# Design review: an antibody Fv against Sutterella CyaY

Target, protein CyaY from Sutterella: MDETKFLELADAELNRLQDAIESESDDAECTRSGNVLSIVTDDGPEVVVNIQTPMREIWLASLRGGYHFRLEGGVWKERRTGETLEARLRAAMKP

Starting Fv: VH: QVQLVQSGAEVKKPGASVKVSCKAFGYTFTRHYMHWVRQAPGQGLEWVGWIRPKSGNTNYAQKFQGRVTMTRDTSISTAYMELSRLRSDDTAVYYCARDLNLFVGFDIWGQGTMVTVSS VL: DIQMTQSPSSVSASVGDRVTIACRASESVSFLLNWYQQRPGKAPQLLIYAINNLASGVPSRFSGSGSGTDFTLTINSLQPEDFATYYCQQSLSRTWTFGGGTKLEIK

The site lies mostly on CyaY's β-strands. The heavy chain faces Ser38 and the acidic Glu29, Asp42 and Glu46, while the light chain covers Val36, Asn50, Gln52 and Trp59 through Ala61. The two meet over Val48.

Binder residues carry H: (heavy) or L: (light), and unprefixed residues are the target's. Numbering is sequential along each chain. All structures and binding effects here are inferred by computation, not measured. Each design is compared with the baseline, the best design so far, initially the starting Fv.

## The Val48 patch and its rim

The first design, H:p.Phe103Tyr/L:p.Ala50Tyr, is expected to reduce affinity sharply. In the baseline, H:Phe103 of CDR-H3 rests against Glu46, Val48, Ser62 and Leu63, while L:Ala50 of CDR-L2 grazes Val36, Asn50 and Gln52. With both enlarged, the Fv cannot be placed reliably on the target. Crowding at either position is plausible.

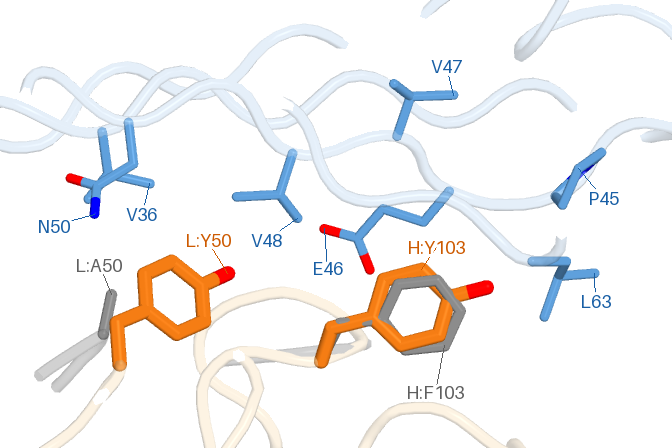
H:p.Phe103Tyr/L:p.Ala50Tyr near Val36, Glu46, Val48 and Asn50, with old side chains gray, new ones orange and target residues blue. In every panel, a dashed line is a polar contact in that particular model; the description keeps to bonds found in a majority of the models.

H:p.Arg52Ile/L:p.Phe31Tyr is also expected to reduce affinity greatly. Isoleucine cannot supply the hydrogen bond from H:Arg52 in CDR-H2 to the Thr41 backbone. Tyrosine adds a hydroxyl where L:Phe31 of CDR-L1 nestles among Val48, Asn50, Trp59, Leu60 and Ala61. No dependable complex emerges, and either swap could be responsible.

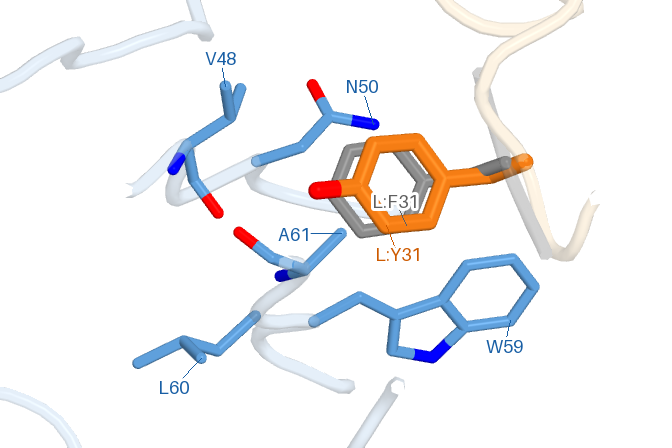
L:p.Phe31Tyr laid onto the baseline pose, with Val48, Asn50 and Trp59.

For H:p.Val104Gly, the expectation is reduced affinity. This CDR-H3 valine leans on Val48, whereas glycine makes no lasting contact. The light chain also loses contacts with Val48, Ser33 and Trp59, suggesting that the valine helps seat both chains.

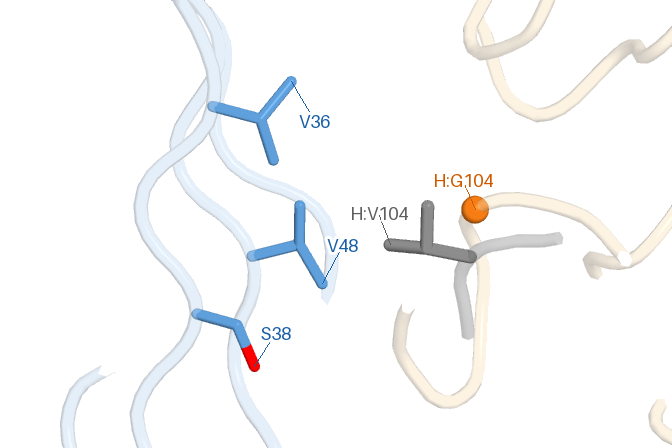
H:p.Val104Gly beside Val36, Ser38 and Val48.

Earlier in that loop, H:p.Leu100Trp is expected to reduce affinity. Leucine only brushes Ser33, and tryptophan presses against it. The added contact does not explain the decline, though a small polar serine may offer little to a large ring.

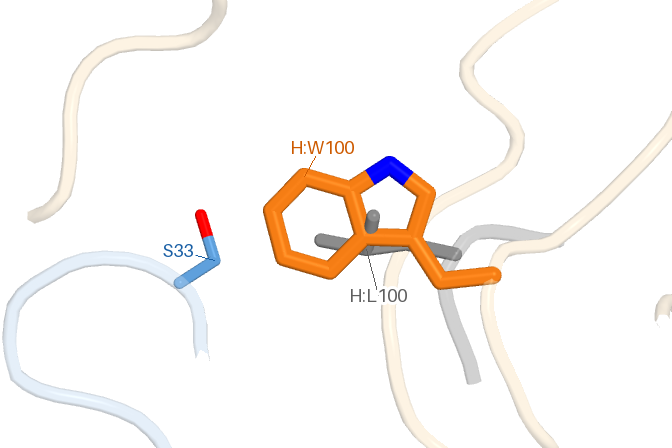
H:p.Leu100Trp next to Ser33.

Alone, H:p.Phe103Tyr is expected to reduce affinity steeply. The phenylalanine's packing between Glu46, Val48, Ser62 and Leu63 gives way to an uncertain binding mode. Since only a hydroxyl is added, there may be no room at the tip of this rigid ring.

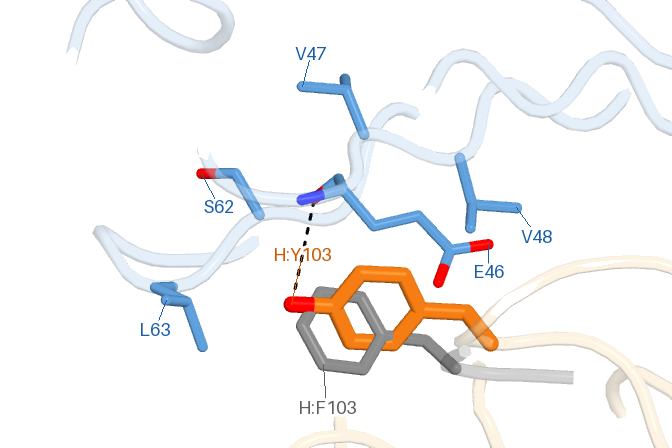
H:p.Phe103Tyr among Glu46, Val48, Ser62 and Leu63.

A large reduction in affinity is expected from L:p.Phe31Arg/L:p.Tyr49Leu. The first swap puts a charge on the largely nonpolar patch by Trp59. The second removes a framework tyrosine that lies against Ser33 and Val36 and hydrogen-bonds to the Ser33 backbone. The design lacks a trustworthy pose, and the two effects cannot be separated.

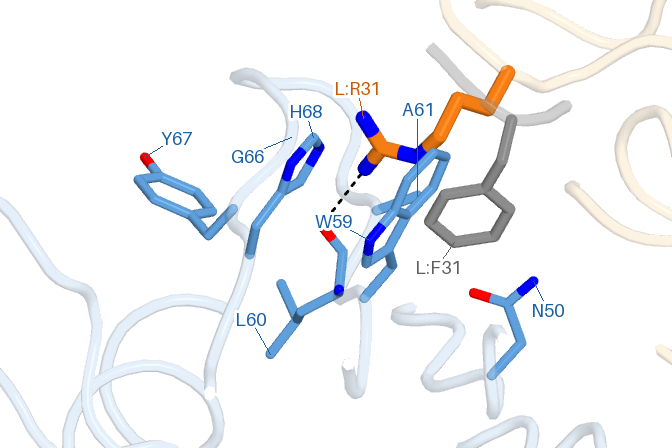
L:p.Phe31Arg with Asn50, Trp59, Leu60 and Ala61.

L:p.Leu92Phe, in CDR-L3, is expected to enhance affinity, and this design replaces the starting Fv as the baseline. Both side chains merely skim Ser62 and Leu63, and H:Arg52 loses its hydrogen bond to Thr41. The contacts leave the gain unexplained.

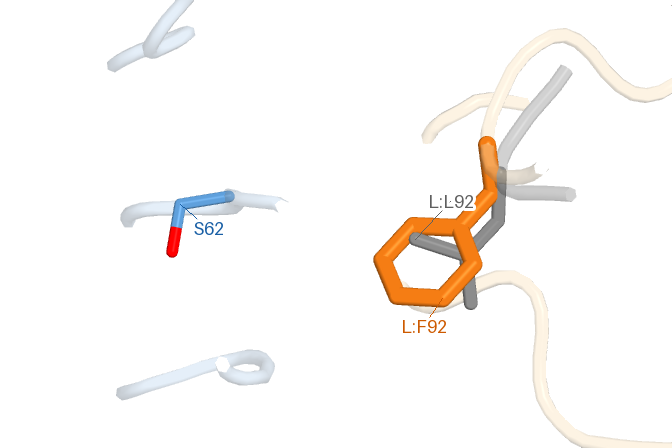
L:p.Leu92Phe beside Ser62.

On this baseline, L:p.Phe31Val is expected to reduce affinity severely. Phenylalanine spans the surface from Val48 and Asn50 to Trp59 and Ala61, but the valine design finds no convincing placement. A short, branched side chain probably cannot cover the same ground as a flat ring.

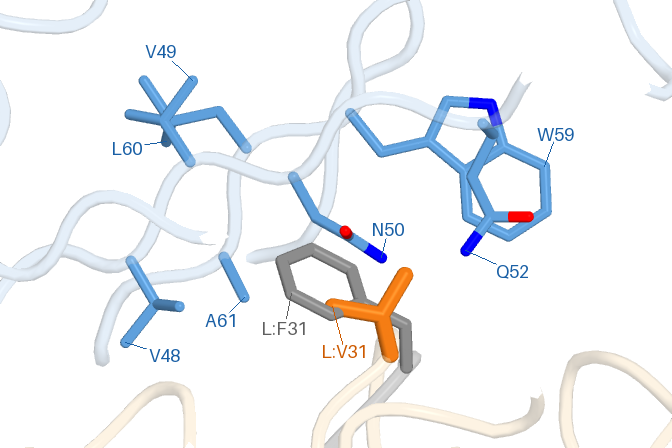
L:p.Phe31Val laid onto the baseline pose, with Val48, Asn50, Trp59 and Ala61.

## The heavy-chain loops, Ser38 and the acidic edge

H:p.Leu100Ser/H:p.Val104Ile is expected to reduce affinity by a wide margin. In the baseline, H:Leu100 lightly touches Thr31 and Ser33, as H:Val104 does Val36, Ser38 and Val48. The new complex is too uncertain to read. With so little direct contact at stake, one or both residues may matter for the shape of CDR-H3.

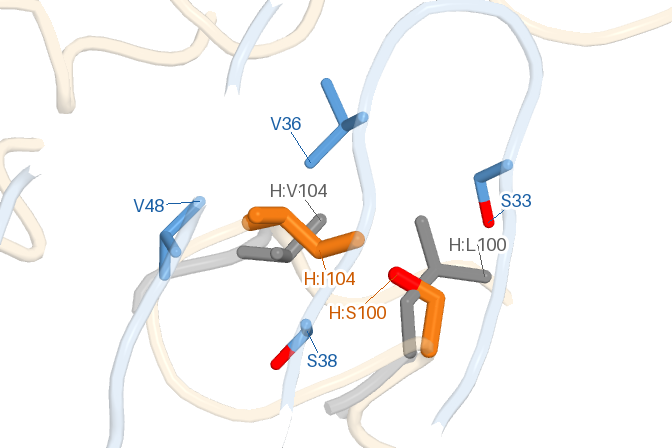
H:p.Leu100Ser/H:p.Val104Ile near Ser33, Val36, Ser38 and Val48.

H:p.Leu102Pro/L:p.Ser30Glu is expected to enhance affinity, and both swaps join the baseline. Where leucine lies against Glu46, proline sits on Thr31, Ser38 and Val40, with its backbone hydrogen-bonded to Ser38. In CDR-L1, glutamate turns serine's glancing contact with Ala61 and Gly66 into packing.

Nearby, H:Arg31 engages Glu29 and the Cys30 backbone, and H:Asn101 gains a hydrogen bond to the Thr31 backbone. In exchange, H:Phe103 lets go of Val48 and Leu63, and L:Leu32 of Ala61. Proline may stiffen the loop in a shape that suits these strands, but neither swap is tested alone.

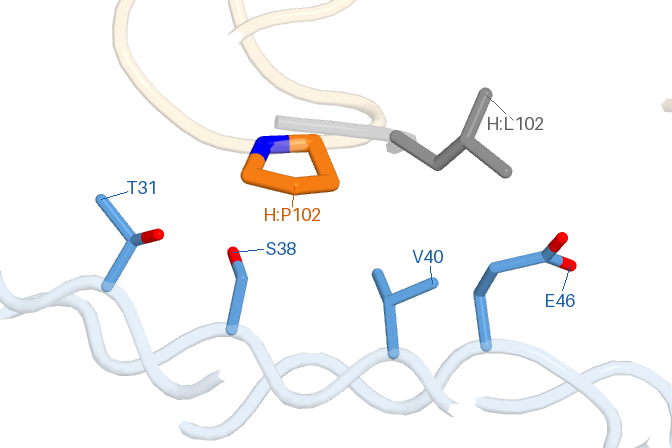
H:p.Leu102Pro with Thr31, Ser38, Val40 and Glu46.

With H:p.Met34Ile/H:p.Phe103Leu, affinity is expected to be greatly reduced. H:Met34 in CDR-H1 has no persistent target contact, so any effect there is probably indirect, while H:Phe103 still rests on Glu46. The design yields no reliable complex for comparison.

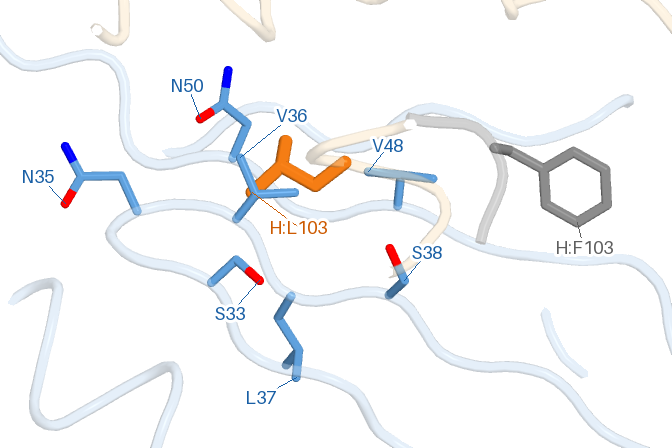
H:p.Phe103Leu laid onto the baseline pose, with Ser33, Val36, Ser38 and Val48.

H:p.Phe103Leu by itself is likewise expected to reduce affinity sharply. The ring that meets Glu46 is gone and the placement is again doubtful, so this swap suffices for a large predicted loss. Hydrophobicity alone seems insufficient here, as leucine offers the carboxylate neither an aromatic edge nor a polar group.

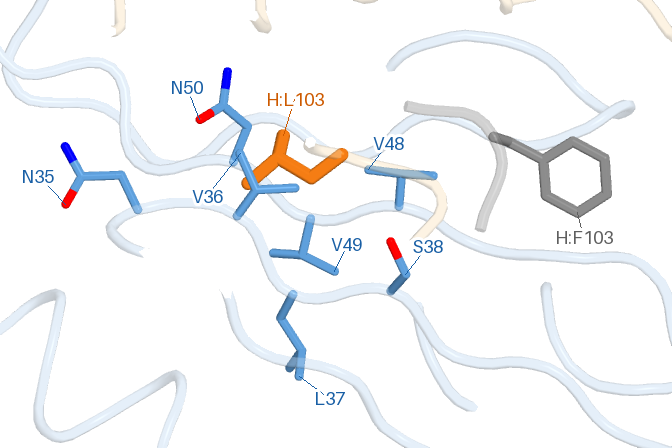
H:p.Phe103Leu laid onto the baseline pose, with Val36, Ser38, Val48 and Asn50.

One position along, H:p.Val104Leu is expected to reduce affinity drastically. Valine only just reaches Val36, Ser38 and Val48, yet with the longer leucine the Fv has no well-defined position on the target. Since glycine also falls short, and isoleucine appears in an unfavorable pair, this spot may call for valine's particular size and shape.

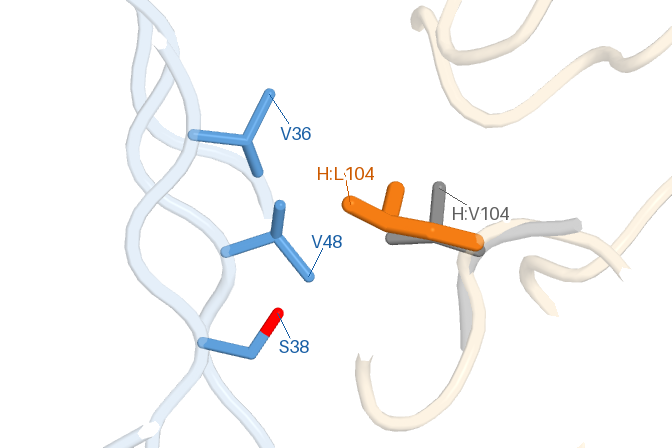
H:p.Val104Leu facing Val36, Ser38 and Val48.

The design H:p.Arg31Ser/L:p.Ile51Ala is expected to reduce affinity. In CDR-H1, serine gives up arginine's salt bridge to Glu29 and hydrogen bond to the Cys30 backbone. In CDR-L2, alanine loses isoleucine's faint contact with Gln52 and Trp59. New hydrogen bonds to Asn50, from L:Asn53 and the L:Ala50 backbone, apparently do not compensate. The lost charge pair is a plausible cause, though it is not isolated.

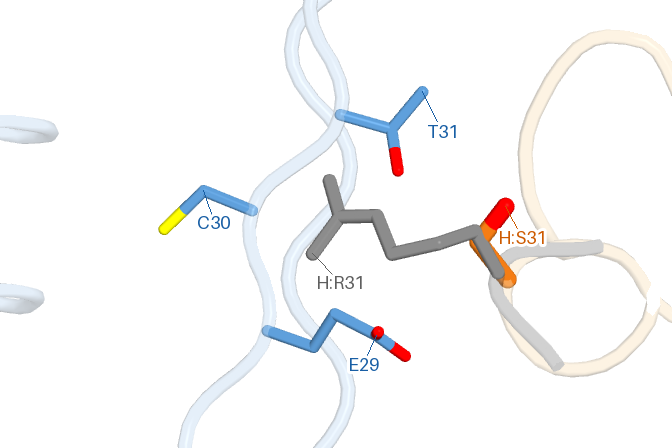
H:p.Arg31Ser near Glu29, Cys30 and Thr31.

H:p.Ser55Asn/H:p.Phe103His is expected to enhance affinity, and both swaps are carried forward. Histidine keeps phenylalanine's packing against Glu46, adds a hydrogen bond to it and regains contact with Val48. In CDR-H2, asparagine brushes Asp42 where serine has no regular partner, and elsewhere L:Glu30 gains a hydrogen bond to the Gly66 backbone. A donor facing the Glu46 carboxylate makes chemical sense, but the credit belongs to the pair.

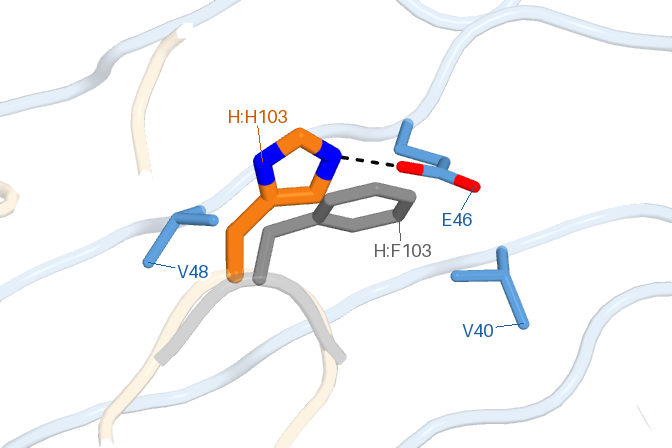
H:p.Phe103His with Val40, Glu46 and Val48.

Much reduced affinity is expected for H:p.His103Leu/L:p.Ala55Gln. Leucine cannot make histidine's hydrogen bond to Glu46, while L:Ala55 in CDR-L2 has no consistent target contact to lose. The resulting pose is unreliable, as in the earlier designs with H:Leu103. That points toward the leucine, although the glutamine may contribute.

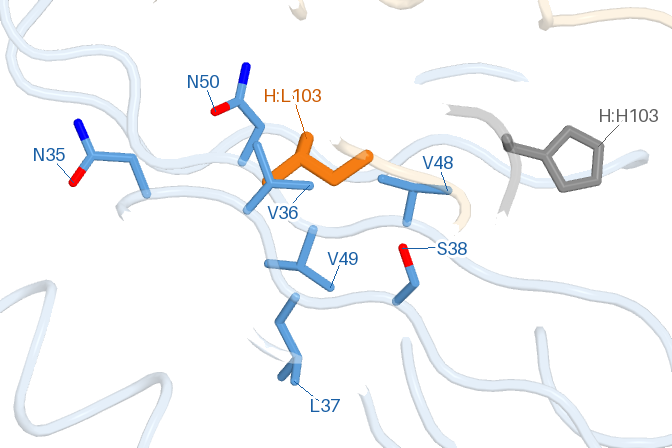
H:p.His103Leu laid onto the baseline pose, with Val36, Ser38, Val48 and Asn50.

H:p.His103Lys is expected to enhance affinity and becomes the baseline. Lysine lies against Glu46 and Val48 as histidine does, but the hydrogen bond disappears and no salt bridge replaces it, so these contacts do not account for the gain. Its flexible hydrocarbon stem may suit Val48 while its positive charge complements the acidic surroundings.

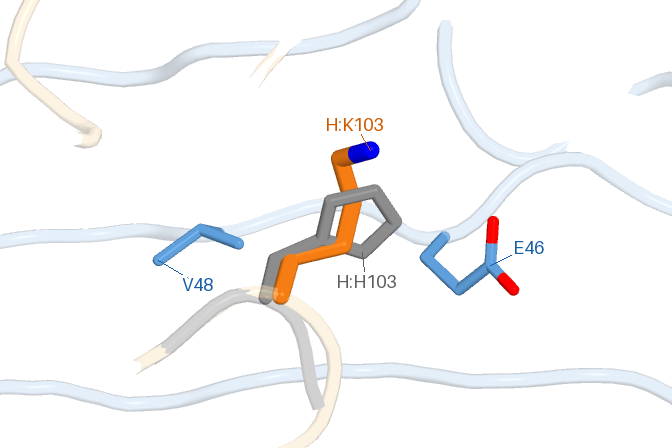
H:p.His103Lys against Glu46 and Val48.

## The interface as a whole

That last design is the best overall: VH: QVQLVQSGAEVKKPGASVKVSCKAFGYTFTRHYMHWVRQAPGQGLEWVGWIRPKNGNTNYAQKFQGRVTMTRDTSISTAYMELSRLRSDDTAVYYCARDLNPKVGFDIWGQGTMVTVSS VL: DIQMTQSPSSVSASVGDRVTIACRASESVEFLLNWYQQRPGKAPQLLIYAINNLASGVPSRFSGSGSGTDFTLTINSLQPEDFATYYCQQSFSRTWTFGGGTKLEIK

Relative to the starting Fv, it carries H:p.Ser55Asn/H:p.Leu102Pro/H:p.Phe103Lys/L:p.Ser30Glu/L:p.Leu92Phe. Together these swaps are expected to enhance affinity greatly, and the interface is modelled with confidence.

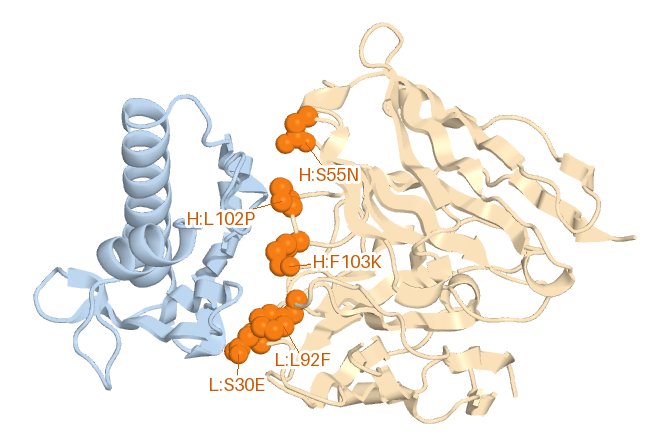
The final complex, with CyaY pale blue, the Fv pale orange and the side chains that differ from the start as orange spheres.

Along the acidic edge, the predictions favor a positively charged heavy chain. H:Arg31 pairs with Glu29, and H:Arg52 and H:Lys54 each form salt bridges with Glu29 and Asp42. Between Glu46 and Val48, the preferred residue is H:Lys103, followed by histidine, both of which combine packing with a polar group. Leucine and tyrosine fare poorly there.

Over the central strands, the models favor H:Pro102 on Ser38 and Val40, next to H:Asn101 and its hydrogen bonds to Ser33, Ser38 and the Thr31 and Val36 backbones. H:Leu100 and H:Val104 are best left alone despite their modest contacts, since every design that changes either is expected to reduce affinity.

On the light chain, the predictions favor the plain aromatic ring of L:Phe31 over the patch formed by Val48, Trp59 and Ala61, supported by L:Leu32, with L:Tyr49 on Val36. L:Glu30 and L:Phe92 are worth keeping at the rim. Valine in place of L:Phe31 is strongly disfavored, and tyrosine and arginine are suspect, though each is tried only alongside another swap.